Mutating a minibinder against a Rhizobiaceae DUF551 protein

The target was a DUF551 domain-containing protein from Rhizobiaceae.

Target sequence: MTDSKKIDDGGPAWSPIATADKDADRMLLGIVRNDVLEEVHIGGYRYAINDDEVSCWWSDQADDEVVPTHWAPMIPFAARKAGAQ

Starting binder sequence: SNEEVIAALEEMMAEMSPEQAAALREEYPIEALLDMYNEIVARKKAKPRSEKYARKAPDGELVPAGASSPKELVETVLQLALVRAQRNQARRAQ

Predicted structure:
Amino acid sequence: MTDSKKIDDGGPAWSPIATADKDADRMLLGIVRNDVLEEVHIGGYRYAINDDEVSCWWSDQADDEVVPTHWAPMIPFAARKAGAQ
Amino acid sequence: SNEEVIAALEEMMAEMSPEQAAALREEYPIEALLDMYNEIVARKKAKPRSEKYARKAPDGELVPAGASSPKELVETVLQLALVRAQRNQARRAQ
């Protein structure tokens, strides 16, 4: 293993879920098994409102909790004027 | 309506780079993107009591986890499709 845990298949630069910003609104969430990216979700960390629930990662398209292993920032679109120039 | 969703999808795709938009169109006809959008909407309606969790909005306020604007849903669809399309294109380019 190198000093970073990169997925072999290319695509976004995935980081381990432990490094994710739980206060970020939405991000890419990945499920990597045996170094293969098997699922991609859009979502973020969600906070339990009631005592009988536990805060969890949430998938917007599944509308349900998900257990991701990795995260990446959402892809910037060019019209956002990335680069501030 | 479906027409409004298609217009929103096309509007956001026009904000992408030409390379991003081309990758999406190669993998996903507009009808497939619309189907993804409608499946998410239907899933959210089937579970109207998904209020057990909250998310932080950009202004820092907590809102129900299932609360998404149409623009946010369009973005979700396009992000998912673009990730898949770019991965397919990267593999083909090797």

All structures and effects on binding described here were computed by a predictive model, and none was measured.

With binder lysine 44 to tyrosine and glutamate 72 to aspartate, the predicted hold on the target was essentially unchanged. Tyr44, in helix 3, exchanged a salt bridge with target Asp63 for a hydrogen bond to the target's Asp60 backbone. Asp72, in helix 5, gained a salt bridge with target Arg26, possibly compensating. The starting design remained the parent sequence.

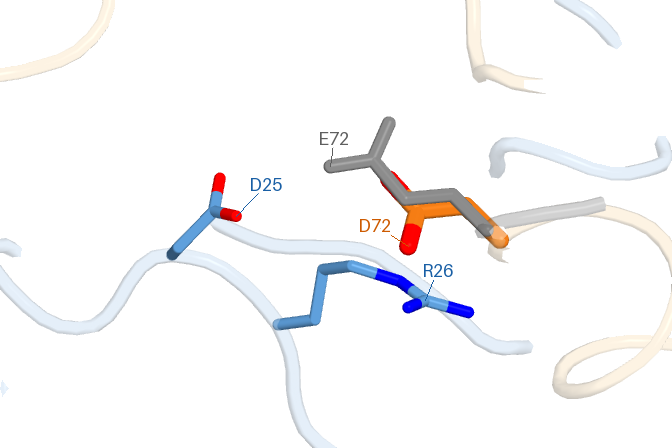
Glutamate 72 to aspartate beside target Asp25 and Arg26, with the old side chain gray, the new one orange and target residues blue. Only one of the repeated predictions is pictured each time, with dashes for its possible hydrogen bonds; some don't hold up in repeat predictions, and the text doesn't count them.

Lysine 52 to asparagine, in helix 4, was modelled as a probable wash and was not kept. The salt bridge to target Glu53 disappeared, but the main-chain hydrogen bond with target Ile49 survived, suggesting that the charge was dispensable.

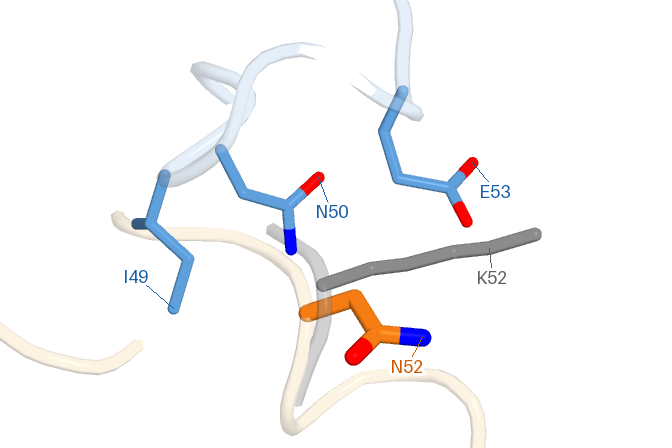
Lysine 52 to asparagine, with target Ile49, Asn50 and Glu53.

When lysine 56 to tyrosine was engineered into the binder's strand, the target was predicted to find it a comparable partner. The ring lay against target Tyr47, replacing a salt bridge with target Asp23 in an apparently even trade. The parent sequence stayed.

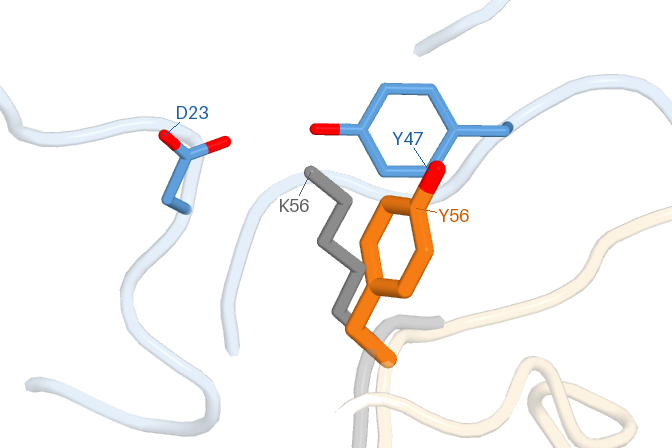
Lysine 56 to tyrosine, with target Asp23 and Tyr47.

With arginine 43 to glutamine and threonine 76 to glutamate, the computed hold stayed about level, and neither was kept. In helix 3, Gln43 lost the hydrogen bond to the target's Gln61 backbone. In helix 5, Glu76 turned a hydrogen bond with target Arg26 into a salt bridge and bonded to Gln61, but approached the target's negative Asp60. Gains and costs may have cancelled.

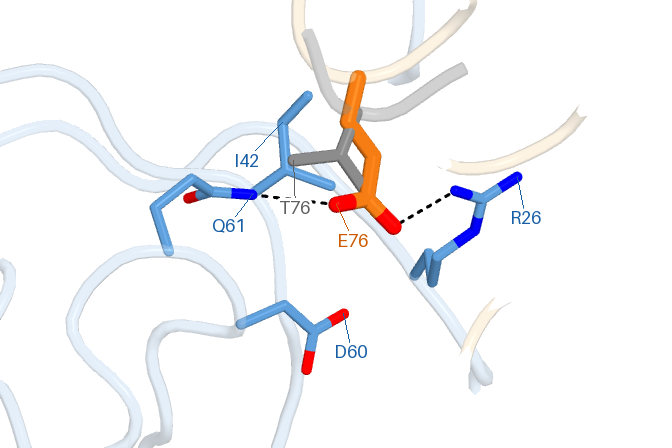
Threonine 76 to glutamate, with target Arg26, Ile42, Asp60 and Gln61.

Arginine 43 to isoleucine with alanine 54 to tryptophan was a probable wash in the prediction. Ile43 still touched target Ala62 but could not hydrogen-bond to Gln61. On the strand, Trp54 kept its backbone pairing with target Tyr47 and spread over both Tyr47 and Ile49, while binder Lys56 lost its salt bridge. The variant was set aside.

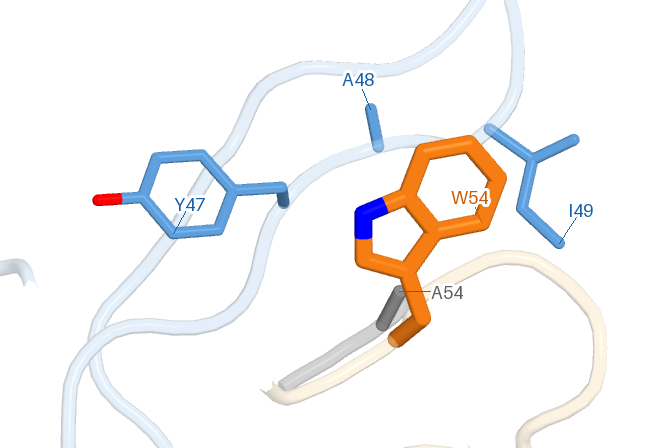
Alanine 54 to tryptophan, with target Tyr47, Ala48 and Ile49.

Built into helix 2, glutamine 20 to leucine gave the target a partner of similar expected affinity and was not adopted. Nonpolar contact with target Ile75 and Phe77 replaced a hydrogen bond to the backbone of neighboring Pro76. This hydrophobic loop seemed to accept either chemistry.

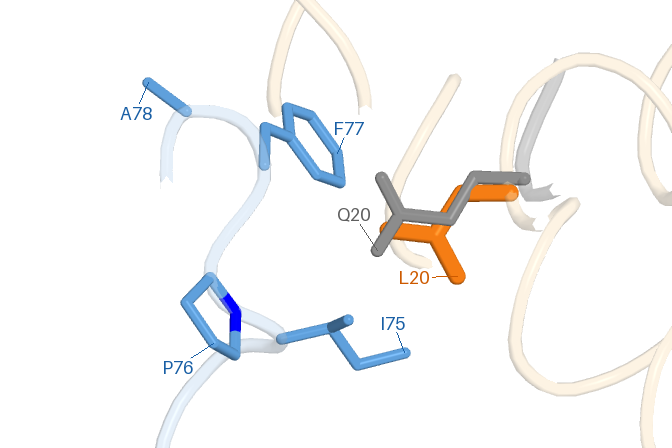
Glutamine 20 to leucine, with target Ile75, Pro76, Phe77 and Ala78.

With tyrosine 53 to phenylalanine, on the strand, the modelled grip hardly moved. Removing the hydroxyl cost a hydrogen bond to target Glu53, but the ring stayed among the target's Arg46, Ala48, Glu53, Cys56 and Trp58. The hydroxyl appeared to contribute little, and the parent sequence stood.

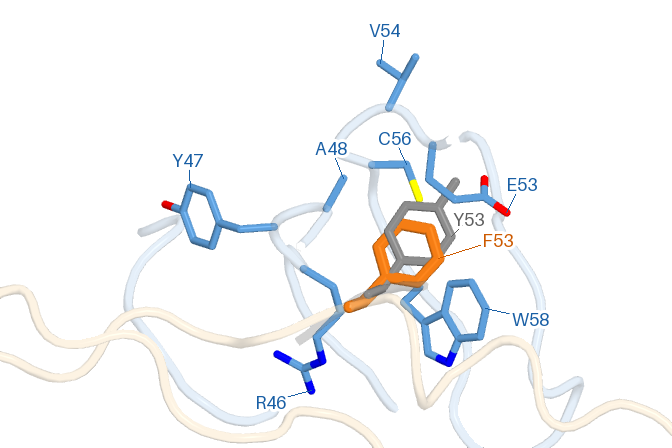
Tyrosine 53 to phenylalanine, with target residues including Arg46, Glu53 and Trp58.

Serine 17 to phenylalanine with tyrosine 53 to tryptophan computed as a probable draw, and neither was retained. Phe17, in a loop, made fuller contact with target Ala78. Trp53 kept tyrosine's neighbors and hydrogen-bonded to the target's Val54 backbone instead of Glu53, suggesting room for a larger ring.

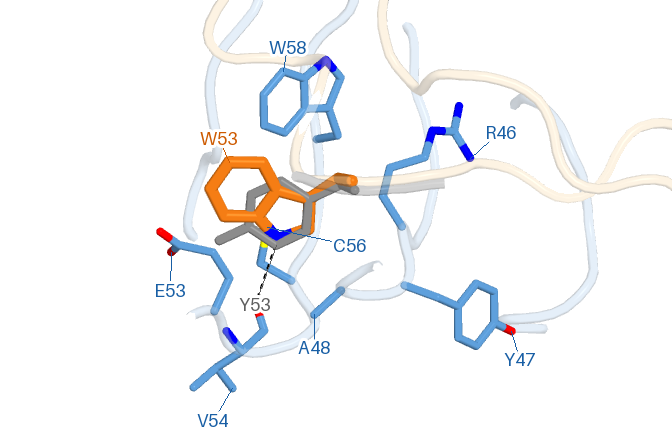
Tyrosine 53 to tryptophan, with target residues including Glu53, Val54 and Trp58.

When glutamine 20 to tyrosine and glutamine 79 to proline were introduced, the target was predicted to find a far looser partner, and the variant was rejected. Tyr20 touched target Ile75 but lost the bond to Pro76. In helix 5, Gln79 had nestled among target Ile42, Met74, Ile75 and Phe77 and hydrogen-bonded to the Ile75 backbone, whereas Pro79 reached only Met74 and Phe77. Proline was the likelier cause, since it disrupts helices and leucine at 20 had lost the Pro76 bond harmlessly, but neither mutation was tested alone.

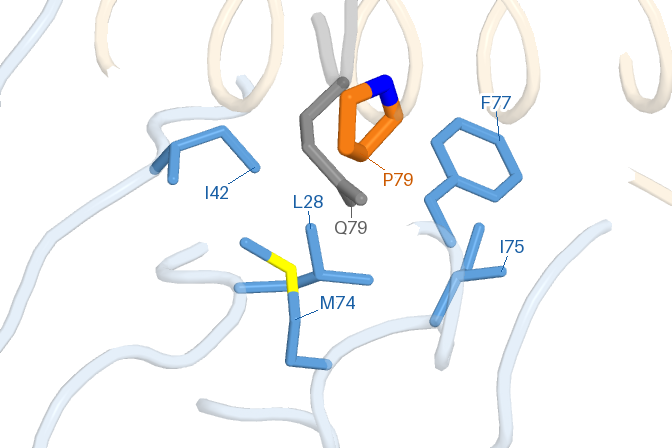
Glutamine 79 to proline, with target Leu28, Ile42, Met74, Ile75 and Phe77.

With lysine 44 to arginine and tyrosine 53 to leucine, the expected hold was much the same, and neither was kept. Arg44 moved the salt bridge from target Asp63 to Asp60, and the smaller Leu53 lost touch with target Ala48 and Cys56. Binder Arg49 may have compensated by reaching target Glu53, Trp58 and Glu65.

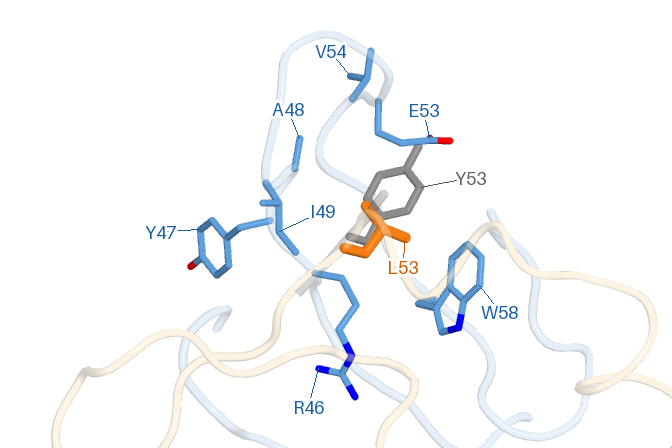
Tyrosine 53 to leucine, with target residues including Arg46, Glu53 and Trp58.

Isoleucine 40 to valine with glutamate 72 to arginine was predicted to be a probable wash. Val40, in helix 3, still met target Gln61. Arg72 turned a like-charge pairing with target Asp25 into a salt bridge but now faced the target's Arg26 and Arg46, and binder Thr76 lost its bond to Arg26. This mixed patch seemed to favor neither charge, and the parent sequence stayed.

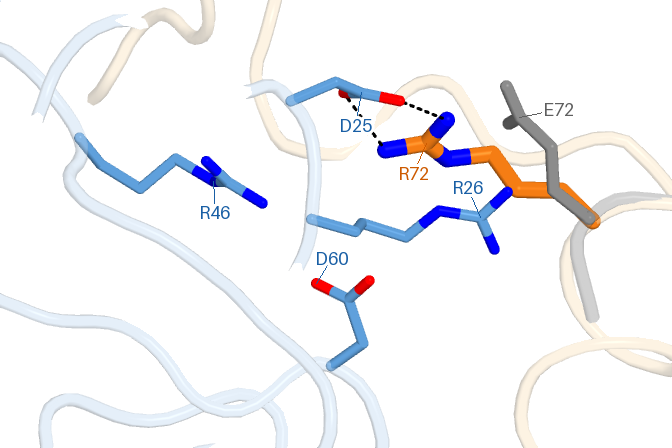
Glutamate 72 to arginine, with target Asp25, Arg26, Arg46 and Asp60.

Engineering glutamate 51 to arginine into helix 4 left the target a roughly equal partner in the model. Both side chains only grazed target Ile49, probably why reversing the charge mattered so little. It was not carried forward.

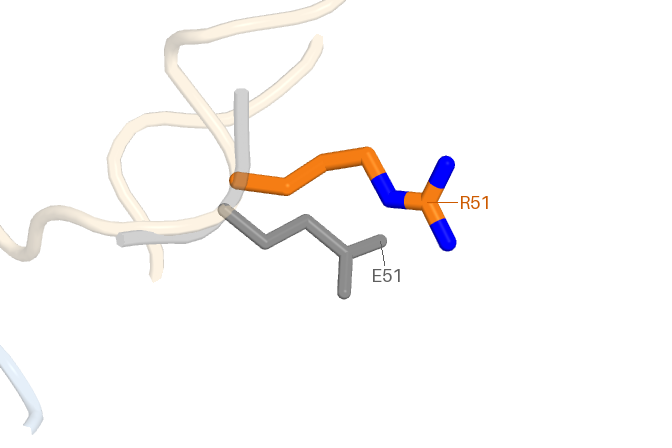
Glutamate 51 to arginine, with no target residue near enough to draw.

With tyrosine 53 to arginine, the predicted grip was about unchanged, so tyrosine stayed. Arg53 lost target Ala48 and Cys56 but still lay along Arg46 and Trp58. It formed a salt bridge with target Glu53 as binder Lys52 lost its own, so one ion pair may simply have replaced another.

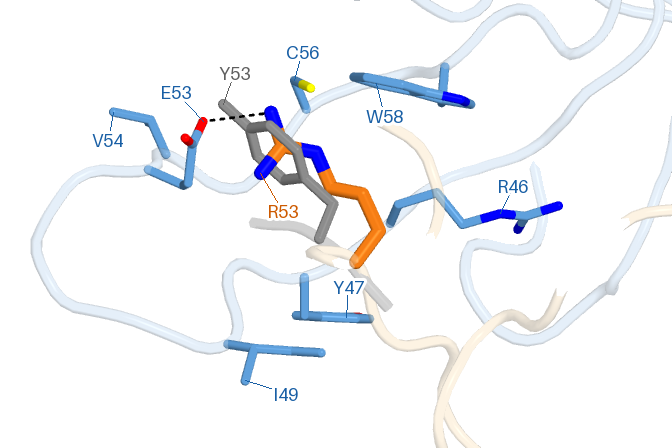
Tyrosine 53 to arginine, with target residues including Arg46, Glu53 and Trp58.

Lysine 52 to phenylalanine was modelled as a probable draw and dropped. Contact with target Glu53 vanished while the backbone bond with target Ile49 held. As with asparagine, the main chain seemed to matter more than the side chain.

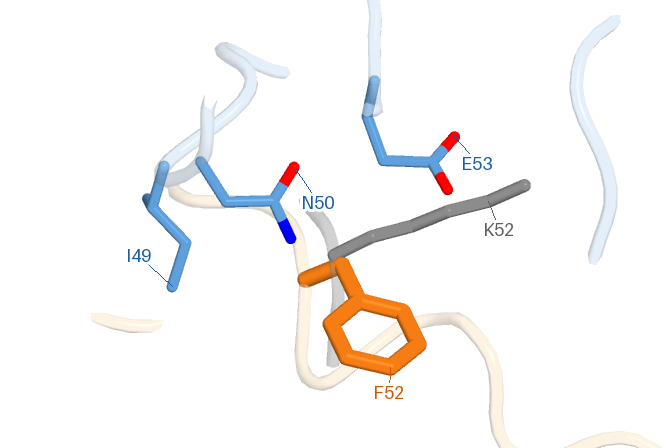
Lysine 52 to phenylalanine, with target Ile49, Asn50 and Glu53.

When lysine 47 to asparagine and alanine 54 to leucine were engineered in, the target was predicted to find a tighter partner, and this variant became the parent sequence. The binder's loop residue Lys47 had only brushed target Asp63 and Asp64, whereas Asn47 settled against Asp63 and hydrogen-bonded to its backbone and side chain. Leu54 kept alanine's backbone bond with target Tyr47 and its contact with Ile49, a suitably nonpolar neighbor. Binder Arg49 gained a salt bridge with target Glu65, and binder Lys56 lost its own with target Asp23. The short amide's new bonds offered a plausible explanation, but neither mutation was isolated.

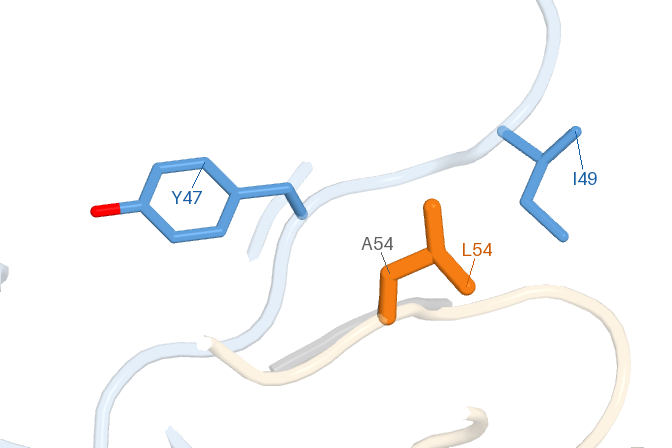
Alanine 54 to leucine, with target Tyr47 and Ile49.

With glutamine 86 to leucine, in helix 5, the computed hold roughly matched that of the new parent sequence, which was retained. Glutamine had skimmed target Ile75, and leucine only skimmed Gly10 and Ile75, probably too lightly for its hydrophobicity to count.

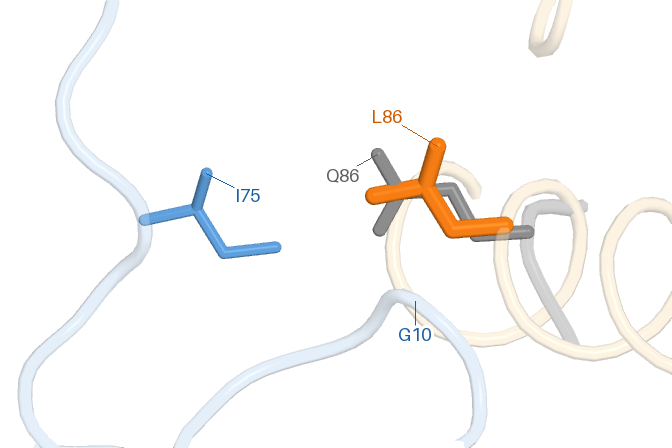
Glutamine 86 to leucine, with target Gly10 and Ile75.

Serine 68 to leucine, in a binder loop, was a predicted improvement and joined the parent sequence. Serine had made no lasting contact, while leucine rested against target Asp60. It may have buried more surface, but aspartate is an unusual partner for leucine, and binder Arg55 now sat near the similarly charged target Arg26. The contacts did not fully explain the gain.

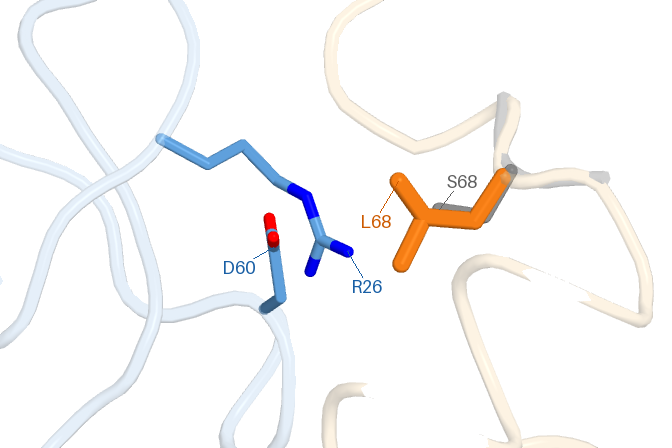
Serine 68 to leucine, with target Arg26 and Asp60.

Introducing arginine 43 to lysine gave the target a partner of about the same predicted strength, and it was not kept. Lys43 stayed against target Ala62 but lost the bond to the Gln61 backbone, which again appeared dispensable. Binder Leu82 gained contact with target Phe77.

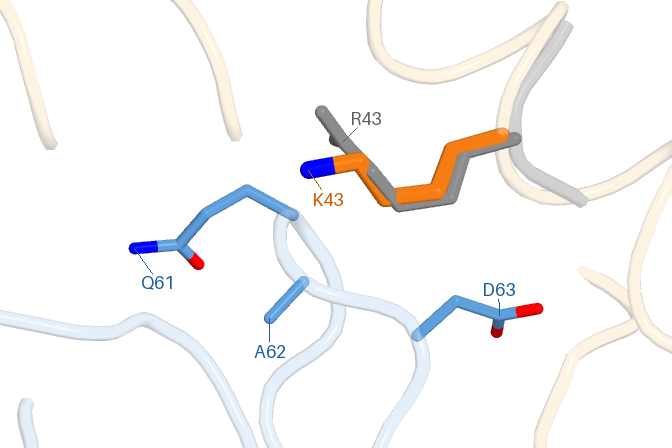
Arginine 43 to lysine, with target Gln61, Ala62 and Asp63.

The best design carried lysine 47 to asparagine, alanine 54 to leucine and serine 68 to leucine. It was predicted to bind better than the start, with a confidently modelled interface.

Final sequence: SNEEVIAALEEMMAEMSPEQAAALREEYPIEALLDMYNEIVARKKANPRSEKYLRKAPDGELVPAGALSPKELVETVLQLALVRAQRNQARRAQ

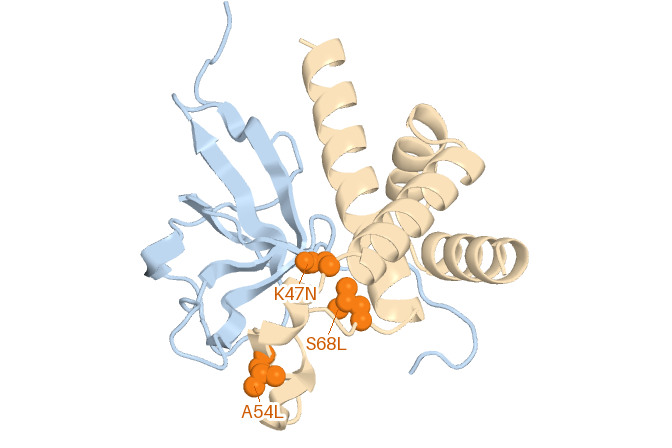
The final complex, with the target pale blue, the binder pale orange and the mutated side chains as orange spheres.

The predictions favored a binder that laid helix 5 across the target's hydrophobic surface, with Gln79 bonded to the target's Ile75 backbone and nonpolar Leu80, Leu82 and Val83 covering target Leu28, Val40, Ile42 and Ile75. Binder Met12 and Met16 met target Phe77, although none of these nonpolar positions was varied. Binder positions 52 and 54 paired through their backbones with target Ile49 and Tyr47, and position 53 accepted aromatic, aliphatic or basic bulk against target Trp58.

The predicted gains came from asparagine at 47, bonded to target Asp63, together with leucine at 54 beside target Ile49, and from leucine at 68 beside target Asp60. Rearranging salt bridges or adding larger rings generally brought little. The change to avoid was proline at 79 combined with tyrosine at 20, most plausibly because proline disturbed the main binding helix and removed its bond to the target's Ile75 backbone.